Biochemist: The binder covers a largely acidic helix on archease, a protein from Archaea, along with the neighbouring strand and loop residues.

The target is: MTSTNKPYEFLDHTADVKFRAYGKTLEEAFANAAKALFSVITDINNVKPKYIKRVGVKSTRLRSLLYDFLEELVTLQDTEGFLLHDVESLHIDKDHLHLSAALAGDTYQGQYDIACHIKAVTYSDMEIKKEGNTWVVQVVPDI

The starting minibinder is: SDEVRRLRAEIRRLMAEIYRLRDEIRNLREAGNPSDEPIIRRLIDENYAVRKQAGPVILALRAAQ

A model of the two together, with the target as the first chain:
């Protein structure tokens, strides 16, 4: 049984990083997946929450919605230098597979320590499931 | 100015390519054909390269405005 007391954790993986993110709701688990993703890139606790970036994605399935959301974040990081501090809000319309989020963070201009870059989000070992009262989201980004 | 106009046009092209490649990768992965894995890898590498190209152009536009 995975722990319900932490928002995310990194798991052993051979060539890439793997994480599980948790939440009492699906929205919370997706928000914590975004935090885990950016924790691969930098120490998000050091990123100052200087402004709110708003994102929206649509997809055709829940797994693709997670993929599109995390890929949008990777795109923002690489093209605009966005670094996440925290997720202010995240809403999922399950009927229309619509996600909107307000992301607190900063723009990288050399002031933060960057540990690595993410090439892609993958479907490899991707899981979205509810275990007991906890939603679990597992992702393997390609580094 | 001509510089701003040129930078905006280049950003539009690069962003369109980023999203086109992302859509193509998603579609191939959802189709699930194992023979597509080398193609998917090439598209991932290309998308990454385009993203790294776009960042400096966007910063240059911000500085020019």
């Amino acid at each position: 049984m995975t722990s319900t007391n932490k928002p995310y954790e990194f798991l052993d993986h051979t060539a890439d990083v793997k994480f599980r993110a948790y939440g009492k709701t699906l929205e919370e688990a997706f928000a914590n997946a975004a935090k885990a993703l950016f924790s691969v890139i930098t120490d998000i606790n050091n990123v100052k929450p200087k402004y709110i970036k708003r994102v929206g994605v649509k997809s055709t399935r829940l797994r693709s919605l997670l993929y599109d959301f995390l890929e949008e974040l990777v795109t923002l990081q690489d093209t605009e230098g966005f670094l996440l501090h925290d997720v202010e809000s995240l809403h999922i319309d399950k009927d229309h597979l619509h996600l909107s989020a307000a992301l607190a963070g900063d723009t990288y201009q050399g002031q933060y320590d960057i540990a690595c870059h993410i090439k892609a989000v993958t479907y490899s070992d991707m899981e979205i499931k509810k275990e007991g009262n906890t939603w679990v989201v597992q992702v393997v980004p390609d580094i | 100015s001509d510089e701003v106009r040129r930078l905006r046009a280049e950003i539009r092209r690069l962003m369109a390519e980023i999203y086109r490649l992302r859509d193509e990768i998603r579609n191939l992965r959802e189709a699930g054909n194992p023979s597509d894995e080398p193609i998917i890898r090439r598209l991932i590498d290309e998308n990454y390269a385009v993203r790294k190209q776009a960042g400096p152009v966007i910063l240059a536009l911000r500085a020019a405005q």

Structural biologist: All structures and binding changes here come from computer prediction, not the lab. The binder has two helices, and each design is compared with the reference, the best one so far. Substitutions are always in the binder, and the partners they touch belong to the target.

Biochemist: Take E30A with R51F. In helix 1, E30 hydrogen-bonds to S64 and Y123. In helix 2, R51 lies against T75, salt-bridges D78 and hydrogen-bonds to the backbone of I118 and K119. Is this a predicted improvement?

Structural biologist: No, a large step backward, with no reliable placement of the binder. Neither new side chain can make those polar bonds, which may be why.

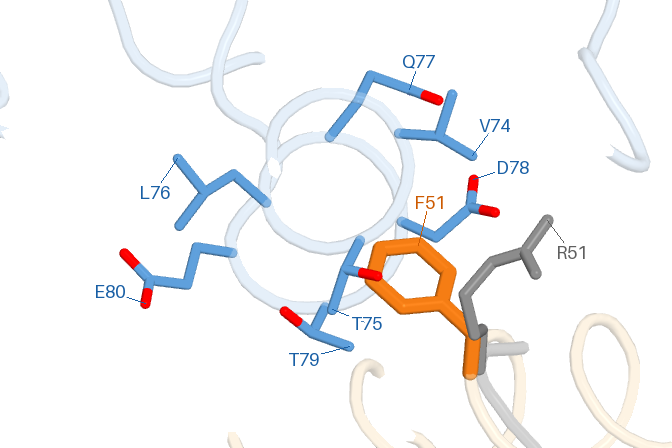
R51F laid onto the earlier pose near target T75 and D78, with the old side chain gray, the new one orange and the target blue. The close-ups each come from a single predicted structure, whose polar contacts are dashed; only those that persist from model to model count as bonds in the text.

Biochemist: How would you describe the impact of I25M, R26H and I44V? I25 grazes Y67, R26 rests on Y67 and salt-bridges D68, and I44 sits against K119 and A120.

Structural biologist: Negative, most likely. M25 finds no lasting partner, H26 only brushes S59 and D68, and V44 just reaches A120. The binder's E30–Y123 and R51–I118 hydrogen bonds also go. The shorter side chains at 26 and 44 plausibly loosen both helices.

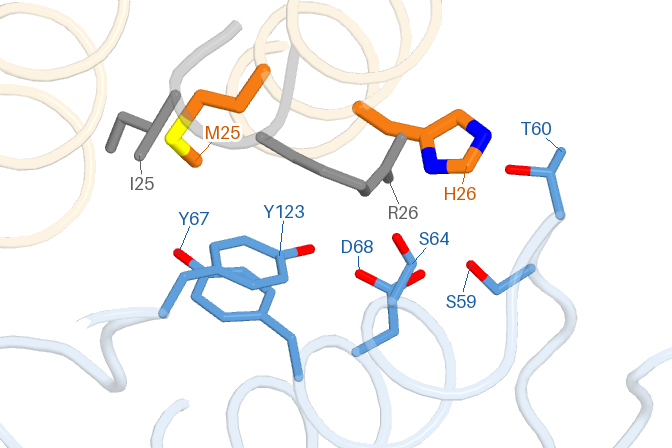
R26H and I25M near target Y67 and D68.

Biochemist: Is the binder improved by Y19Q and R26Y? Y19 hydrogen-bonds to E72, and R26 pairs with D68.

Structural biologist: It appears not; predicted binding worsens greatly, and the binder's position becomes uncertain. Tyrosine cannot replace arginine's charge beside D68, though Y19Q may contribute too.

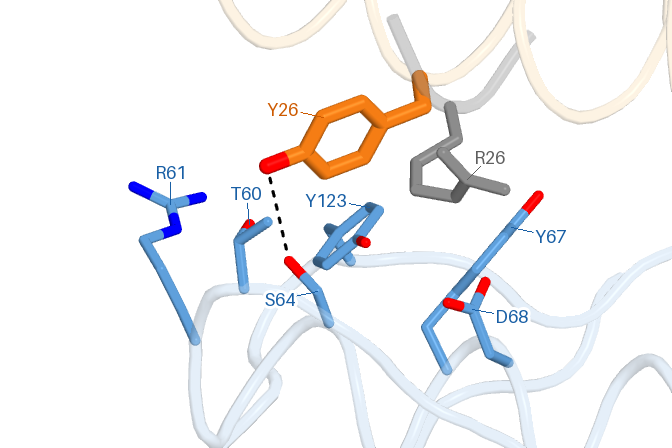
R26Y near target Y67 and D68.

Biochemist: Up, down or flat for Y19R, R51M and I58S? Y19 bonds to E72, R51 to D78 and the target backbone, and I58 leans on T79.

Structural biologist: Far down in the prediction, with no trustworthy arrangement to inspect. Methionine offers arginine's hydrocarbon stem without its bonding tip, a possible cause among these three changes.

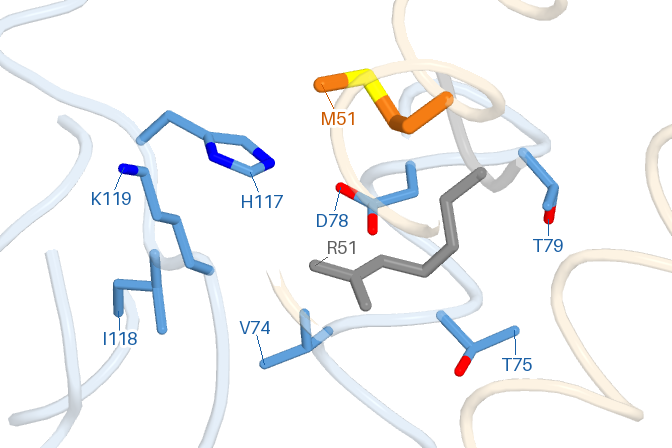
R51M near target D78, I118 and K119.

Biochemist: R29 lies against Y123, and Y48 against H117 and K119. Are R29Q and Y48F predicted to beat the reference?

Structural biologist: Yes, a large improvement, and this becomes the reference. Q29 stays against Y123 and adds a hydrogen bond to its backbone, while F48 keeps tyrosine's partners. The binder's E30 loses its bond to S64. A neutral amide may suit this loop better than arginine, but the two substitutions are not separated.

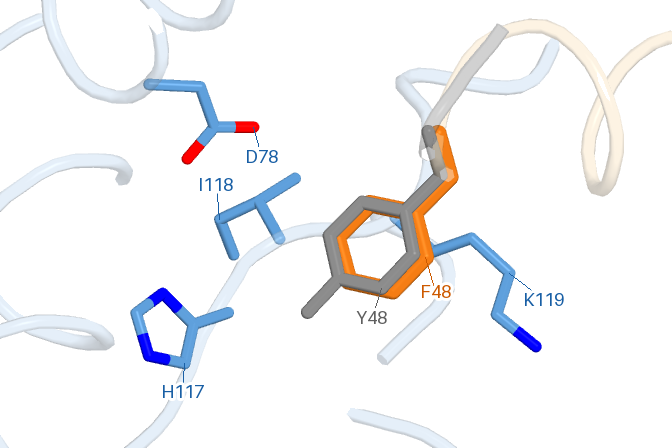
Y48F near target H117 and K119.

Biochemist: What is the impact of E30N and R51K? E30 now rests on and hydrogen-bonds to Y123, and R51 still links D78 to the target backbone.

Structural biologist: Strongly negative, most likely. N30 touches Y123 without bonding. K51 salt-bridges E71 and D78 but loses the backbone bonds to I118 and K119. Charge alone may be insufficient here: arginine's broad guanidinium group can bond in more directions than lysine's amine.

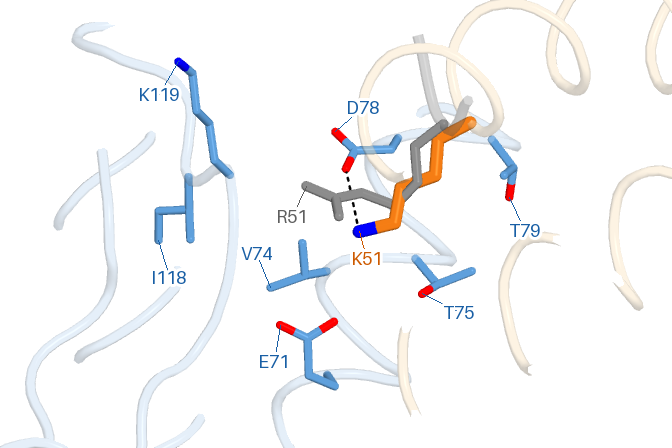
R51K near target E71, D78, I118 and K119.

Biochemist: Do R26Y and I44L help? R26 lies along S64 and Y67 and pairs with D68, while I44 meets K119 and A120.

Structural biologist: It appears not; modelled binding is much worse, with no dependable docking. Both designs carrying R26Y behave this way, which casts suspicion on the missing salt bridge without clearing leucine.

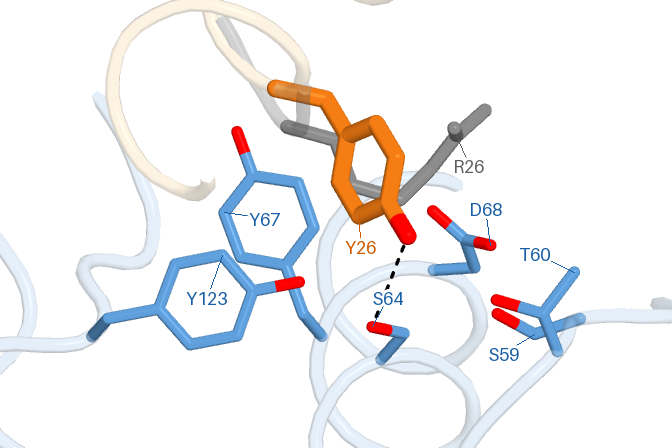
R26Y near target S64, Y67 and D68.

Biochemist: Up, down or flat for R22F and A54P? R22 touches Y67 and E71, salt-bridges E72 and hydrogen-bonds to T75. A54 skims T79.

Structural biologist: Sharply down, and the prediction cannot settle where the binder sits. Phenylalanine puts a nonpolar ring among acidic groups, and proline tends to disrupt a helix, so either could be responsible.

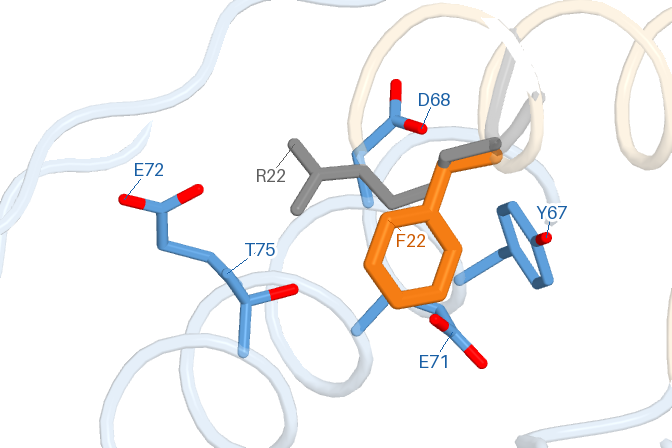
R22F laid onto the earlier pose near target E71, E72 and T75.

Biochemist: Would R22K with K52A be a predicted improvement? R22 has those same partners, and K52 only brushes H117.

Structural biologist: No, a big step backward. K22 keeps the bonds to E72 and T75 but leaves Y67, and A52 has no regular partner. Arginine's flat tip may fit better beside that ring, though with so much preserved, the contacts hardly explain the size of the drop.

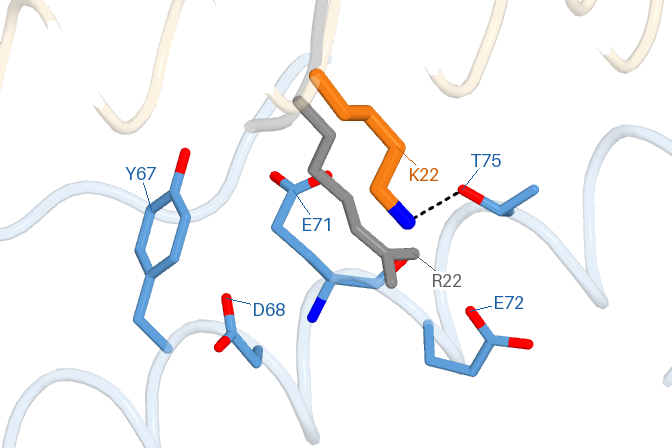
R22K near target Y67, E72 and T75.

Biochemist: How do Q29E and F48Y affect things? Q29 bonds to the Y123 backbone, and F48 rests on H117 and K119.

Structural biologist: Negligibly, most likely, so the reference stays. E29 touches Y123 without the backbone bond, Y48 touches K119, and the binder's E30 regains S64. That backbone bond therefore seems dispensable, and either ring looks acceptable at 48. Perhaps the earlier gain owes more to removing R29.

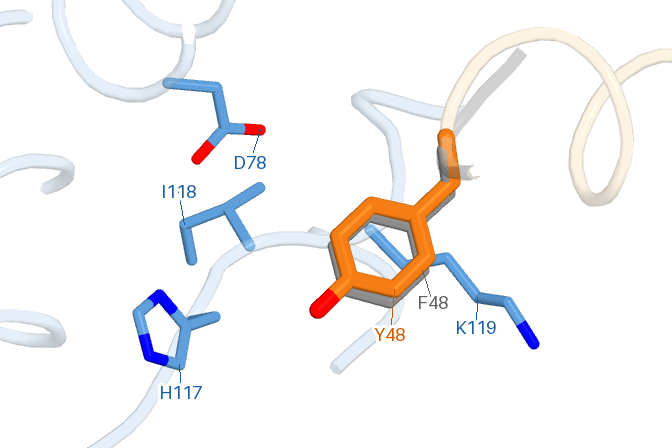
F48Y near target H117 and K119.

Biochemist: Is the binder improved by E30T and R51K? E30 bonds to Y123, and R51 to D78, I118 and K119.

Structural biologist: It appears not; predicted binding falls a long way. T30 keeps contact but no hydrogen bond, and K51 again pairs with E71 and D78 while missing the backbone. The same bonds vanish as with E30N and R51K, suggesting they matter, but not which matter most.

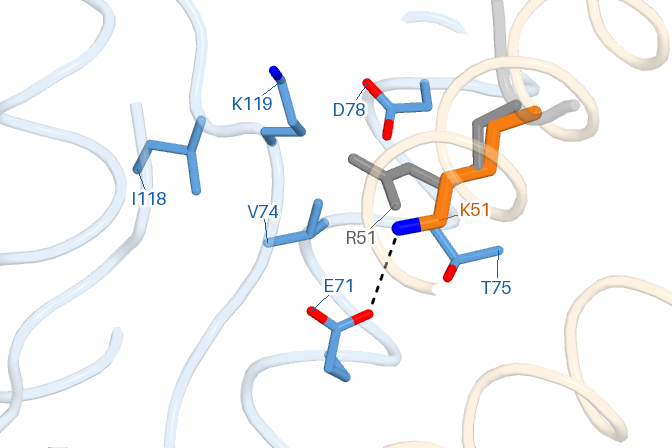
R51K near target E71, D78 and K119.

Biochemist: Up, down or flat for R22K and R51I? These arginines pair with E72 and D78 respectively, and both touch T75.

Structural biologist: Well down in the prediction, and the binder shifts. K22 switches to E71 and D78, I51 merely lies against D78, and the binder's Y19–E72 and E30–Y123 bonds disappear. The arginines may together hold the helices in register.

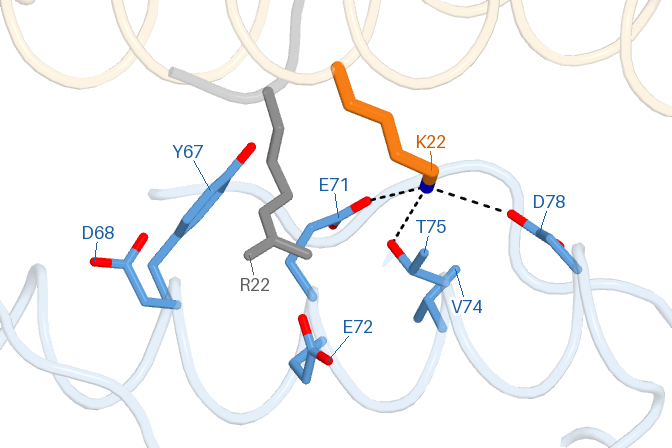
R22K near target E71, T75 and D78.

Biochemist: Y19 bonds to E72, while Q29 and E30 both bond to Y123. Are Y19D, Q29M and E30Q predicted to improve on the reference?

Structural biologist: No, they are a major setback. D19 loses contact, M29 lies against T122 and Y123, and Q30 hydrogen-bonds to S64 instead of Y123. Aspartate may be repelled by this acidic helix, and the lost bonds to Y123 could add to the cost.

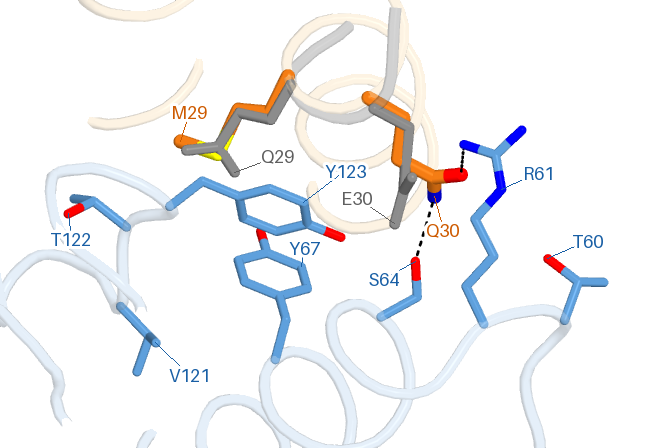
E30Q and Q29M near target S64, T122 and Y123.

Biochemist: What about the impact of E30L, R41W and I58Q? E30 bonds to Y123, R41 salt-bridges D142 close to the like-charged K119, and I58 meets T79.

Structural biologist: Very negative, most likely. L30 and W41 still touch Y123 and D142 but lose the polar bonds, and Q58 only grazes T79 and E80. Removing the repulsion from K119 apparently cannot make up for those losses.

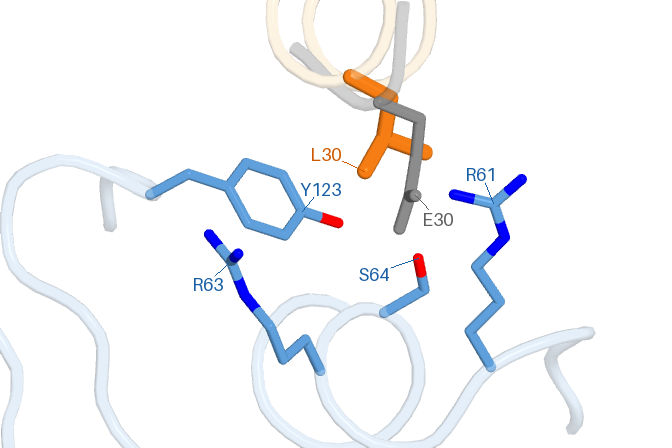
E30L near target R61, S64 and Y123.

Biochemist: Is the binder improved by I25T and I58V? I25 skims Y67, and I58 sits against T79.

Structural biologist: It appears so; predicted binding improves, and this is the new reference. T25 and V58 touch those same partners lightly, and the binder's R62 gains a hydrogen bond to the E80 backbone. Smaller side chains may let it settle better, but that bond also appears in the previous, poorer design, so it is an incomplete explanation.

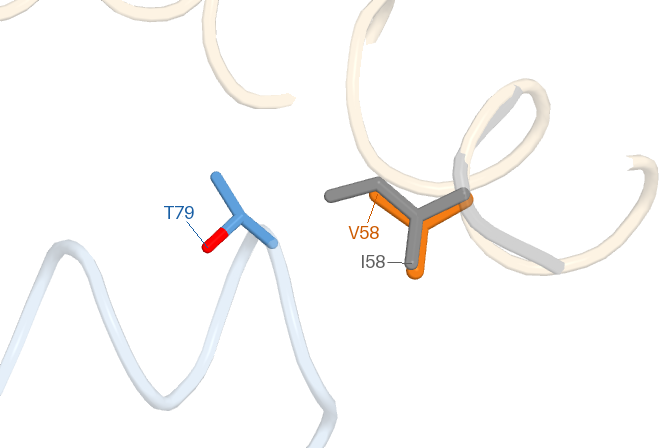
I58V near target T79.

Biochemist: Up, down or flat for I18S and F48E? I18 lightly touches T75 and T79, and F48 lies on K119.

Structural biologist: Steeply down, by prediction. S18 loses contact. E48 stays on K119 and hydrogen-bonds to H117, but the binder's R51 loses its bond to I118. A ring at 48, whether phenylalanine or tyrosine, may help support that arginine, and serine at 18 may weaken the binder's own packing.

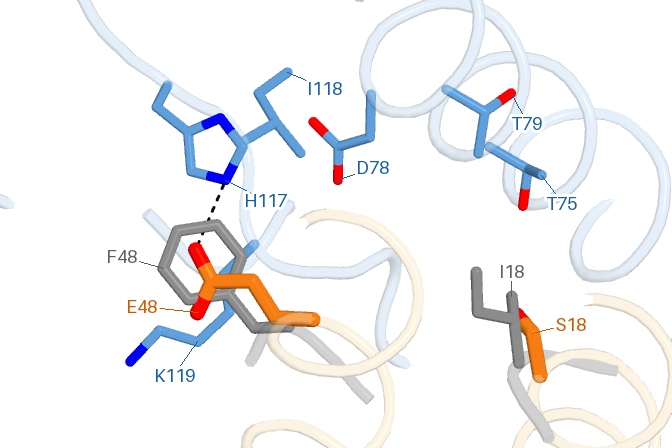
F48E and I18S near target T75, H117, I118 and K119.

Biochemist: Are R26H and E30D a predicted improvement? R26 pairs with D68, and E30 now salt-bridges R61 as well as bonding to Y123.

Structural biologist: No, a large step backward. H26 hydrogen-bonds to S64, D68 and Y123 but forms no salt bridge. D30 keeps R61 and bonds to S64, yet leaves Y123. New hydrogen bonds seem a poor exchange for arginine's charge and glutamate's reach.

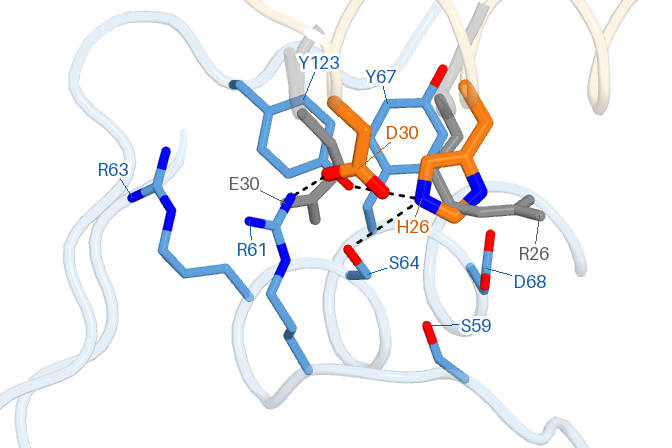
R26H and E30D near target R61, S64, D68 and Y123.

Biochemist: How would you describe the impact of N27D and D36S? Neither N27, in helix 1, nor D36, in helix 2, has a regular target partner.

Structural biologist: Negligible, most likely, and neither is kept. The new residues also stay clear of the target, which probably explains it. Elsewhere, the binder's R22 gains a backbone hydrogen bond with Y67, while its D23 comes close to the like-charged D68.

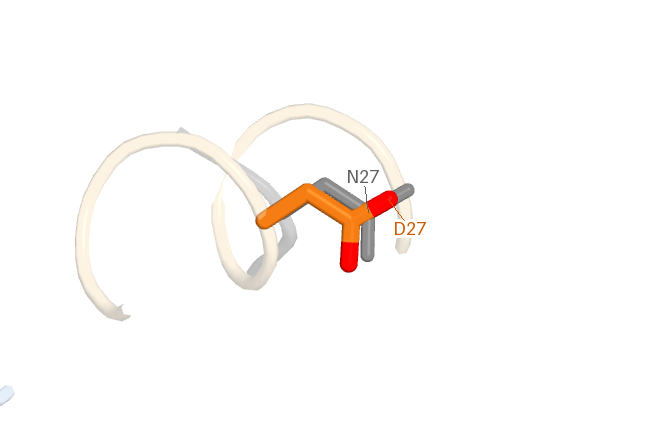
N27D, with no target residue close enough to be drawn.

Biochemist: Is the binder improved by N27D, K52Q and P56R? None of the old residues has lasting contact with the target.

Structural biologist: It appears so; predicted binding is better, and all three are kept. Q52 brushes D78, while D27 and R56 stay out of contact, so the interface offers little explanation. Replacing proline may steady helix 2, but no design tests that alone.

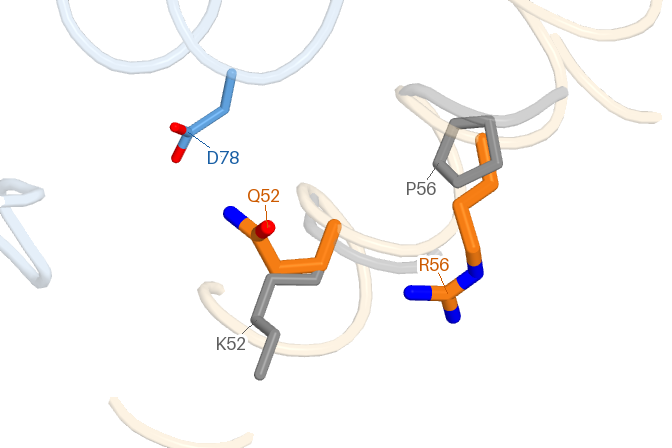
K52Q and P56R near target D78.

Biochemist: Which design is best overall?

Structural biologist: That last one, which carries I25T, N27D, R29Q, Y48F, K52Q, P56R and I58V. It has a confidently modelled interface and is predicted to bind far better than the start.

Its sequence is: SDEVRRLRAEIRRLMAEIYRLRDETRDLQEAGNPSDEPIIRRLIDENFAVRQQAGRVVLALRAAQ

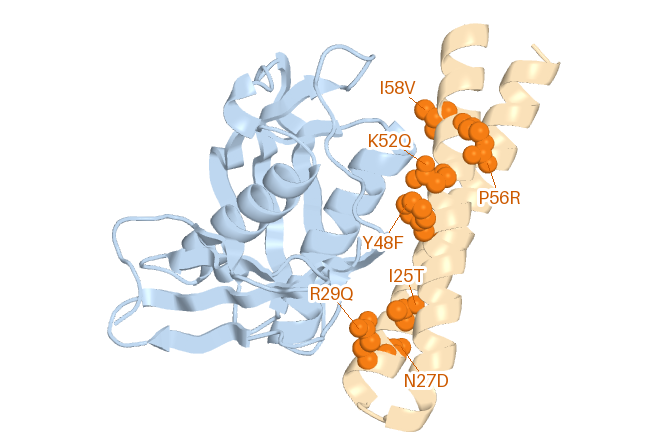
The whole final complex, with the target pale blue, the binder pale orange and the side chains that differ from the start as orange spheres.

Biochemist: So what does this target want from a binder?

Structural biologist: The predictions favor arginines facing the acidic helix: binder R22 at target E72, R26 at D68, and R51 at D78, where it also reaches the backbone of I118 and K119. They favor glutamate at binder position 30, spanning target R61 and Y123, and glutamine or glutamate at 29. An aromatic ring at 48 and isoleucine at 44 cover target K119. The binder's Y19, R41 and D45 add polar links to target E72, D142 and K119.

The predictions disfavor designs that replace those three arginines, even with lysine, shorten or neutralize E30, or put an acid at 19 or 48. Since the substitutions always come in groups, each individual preference is an inference. The predicted gains come from leaving that charged network in place and adjusting its edges, with smaller side chains at 25 and 58 and a second helix free of P56.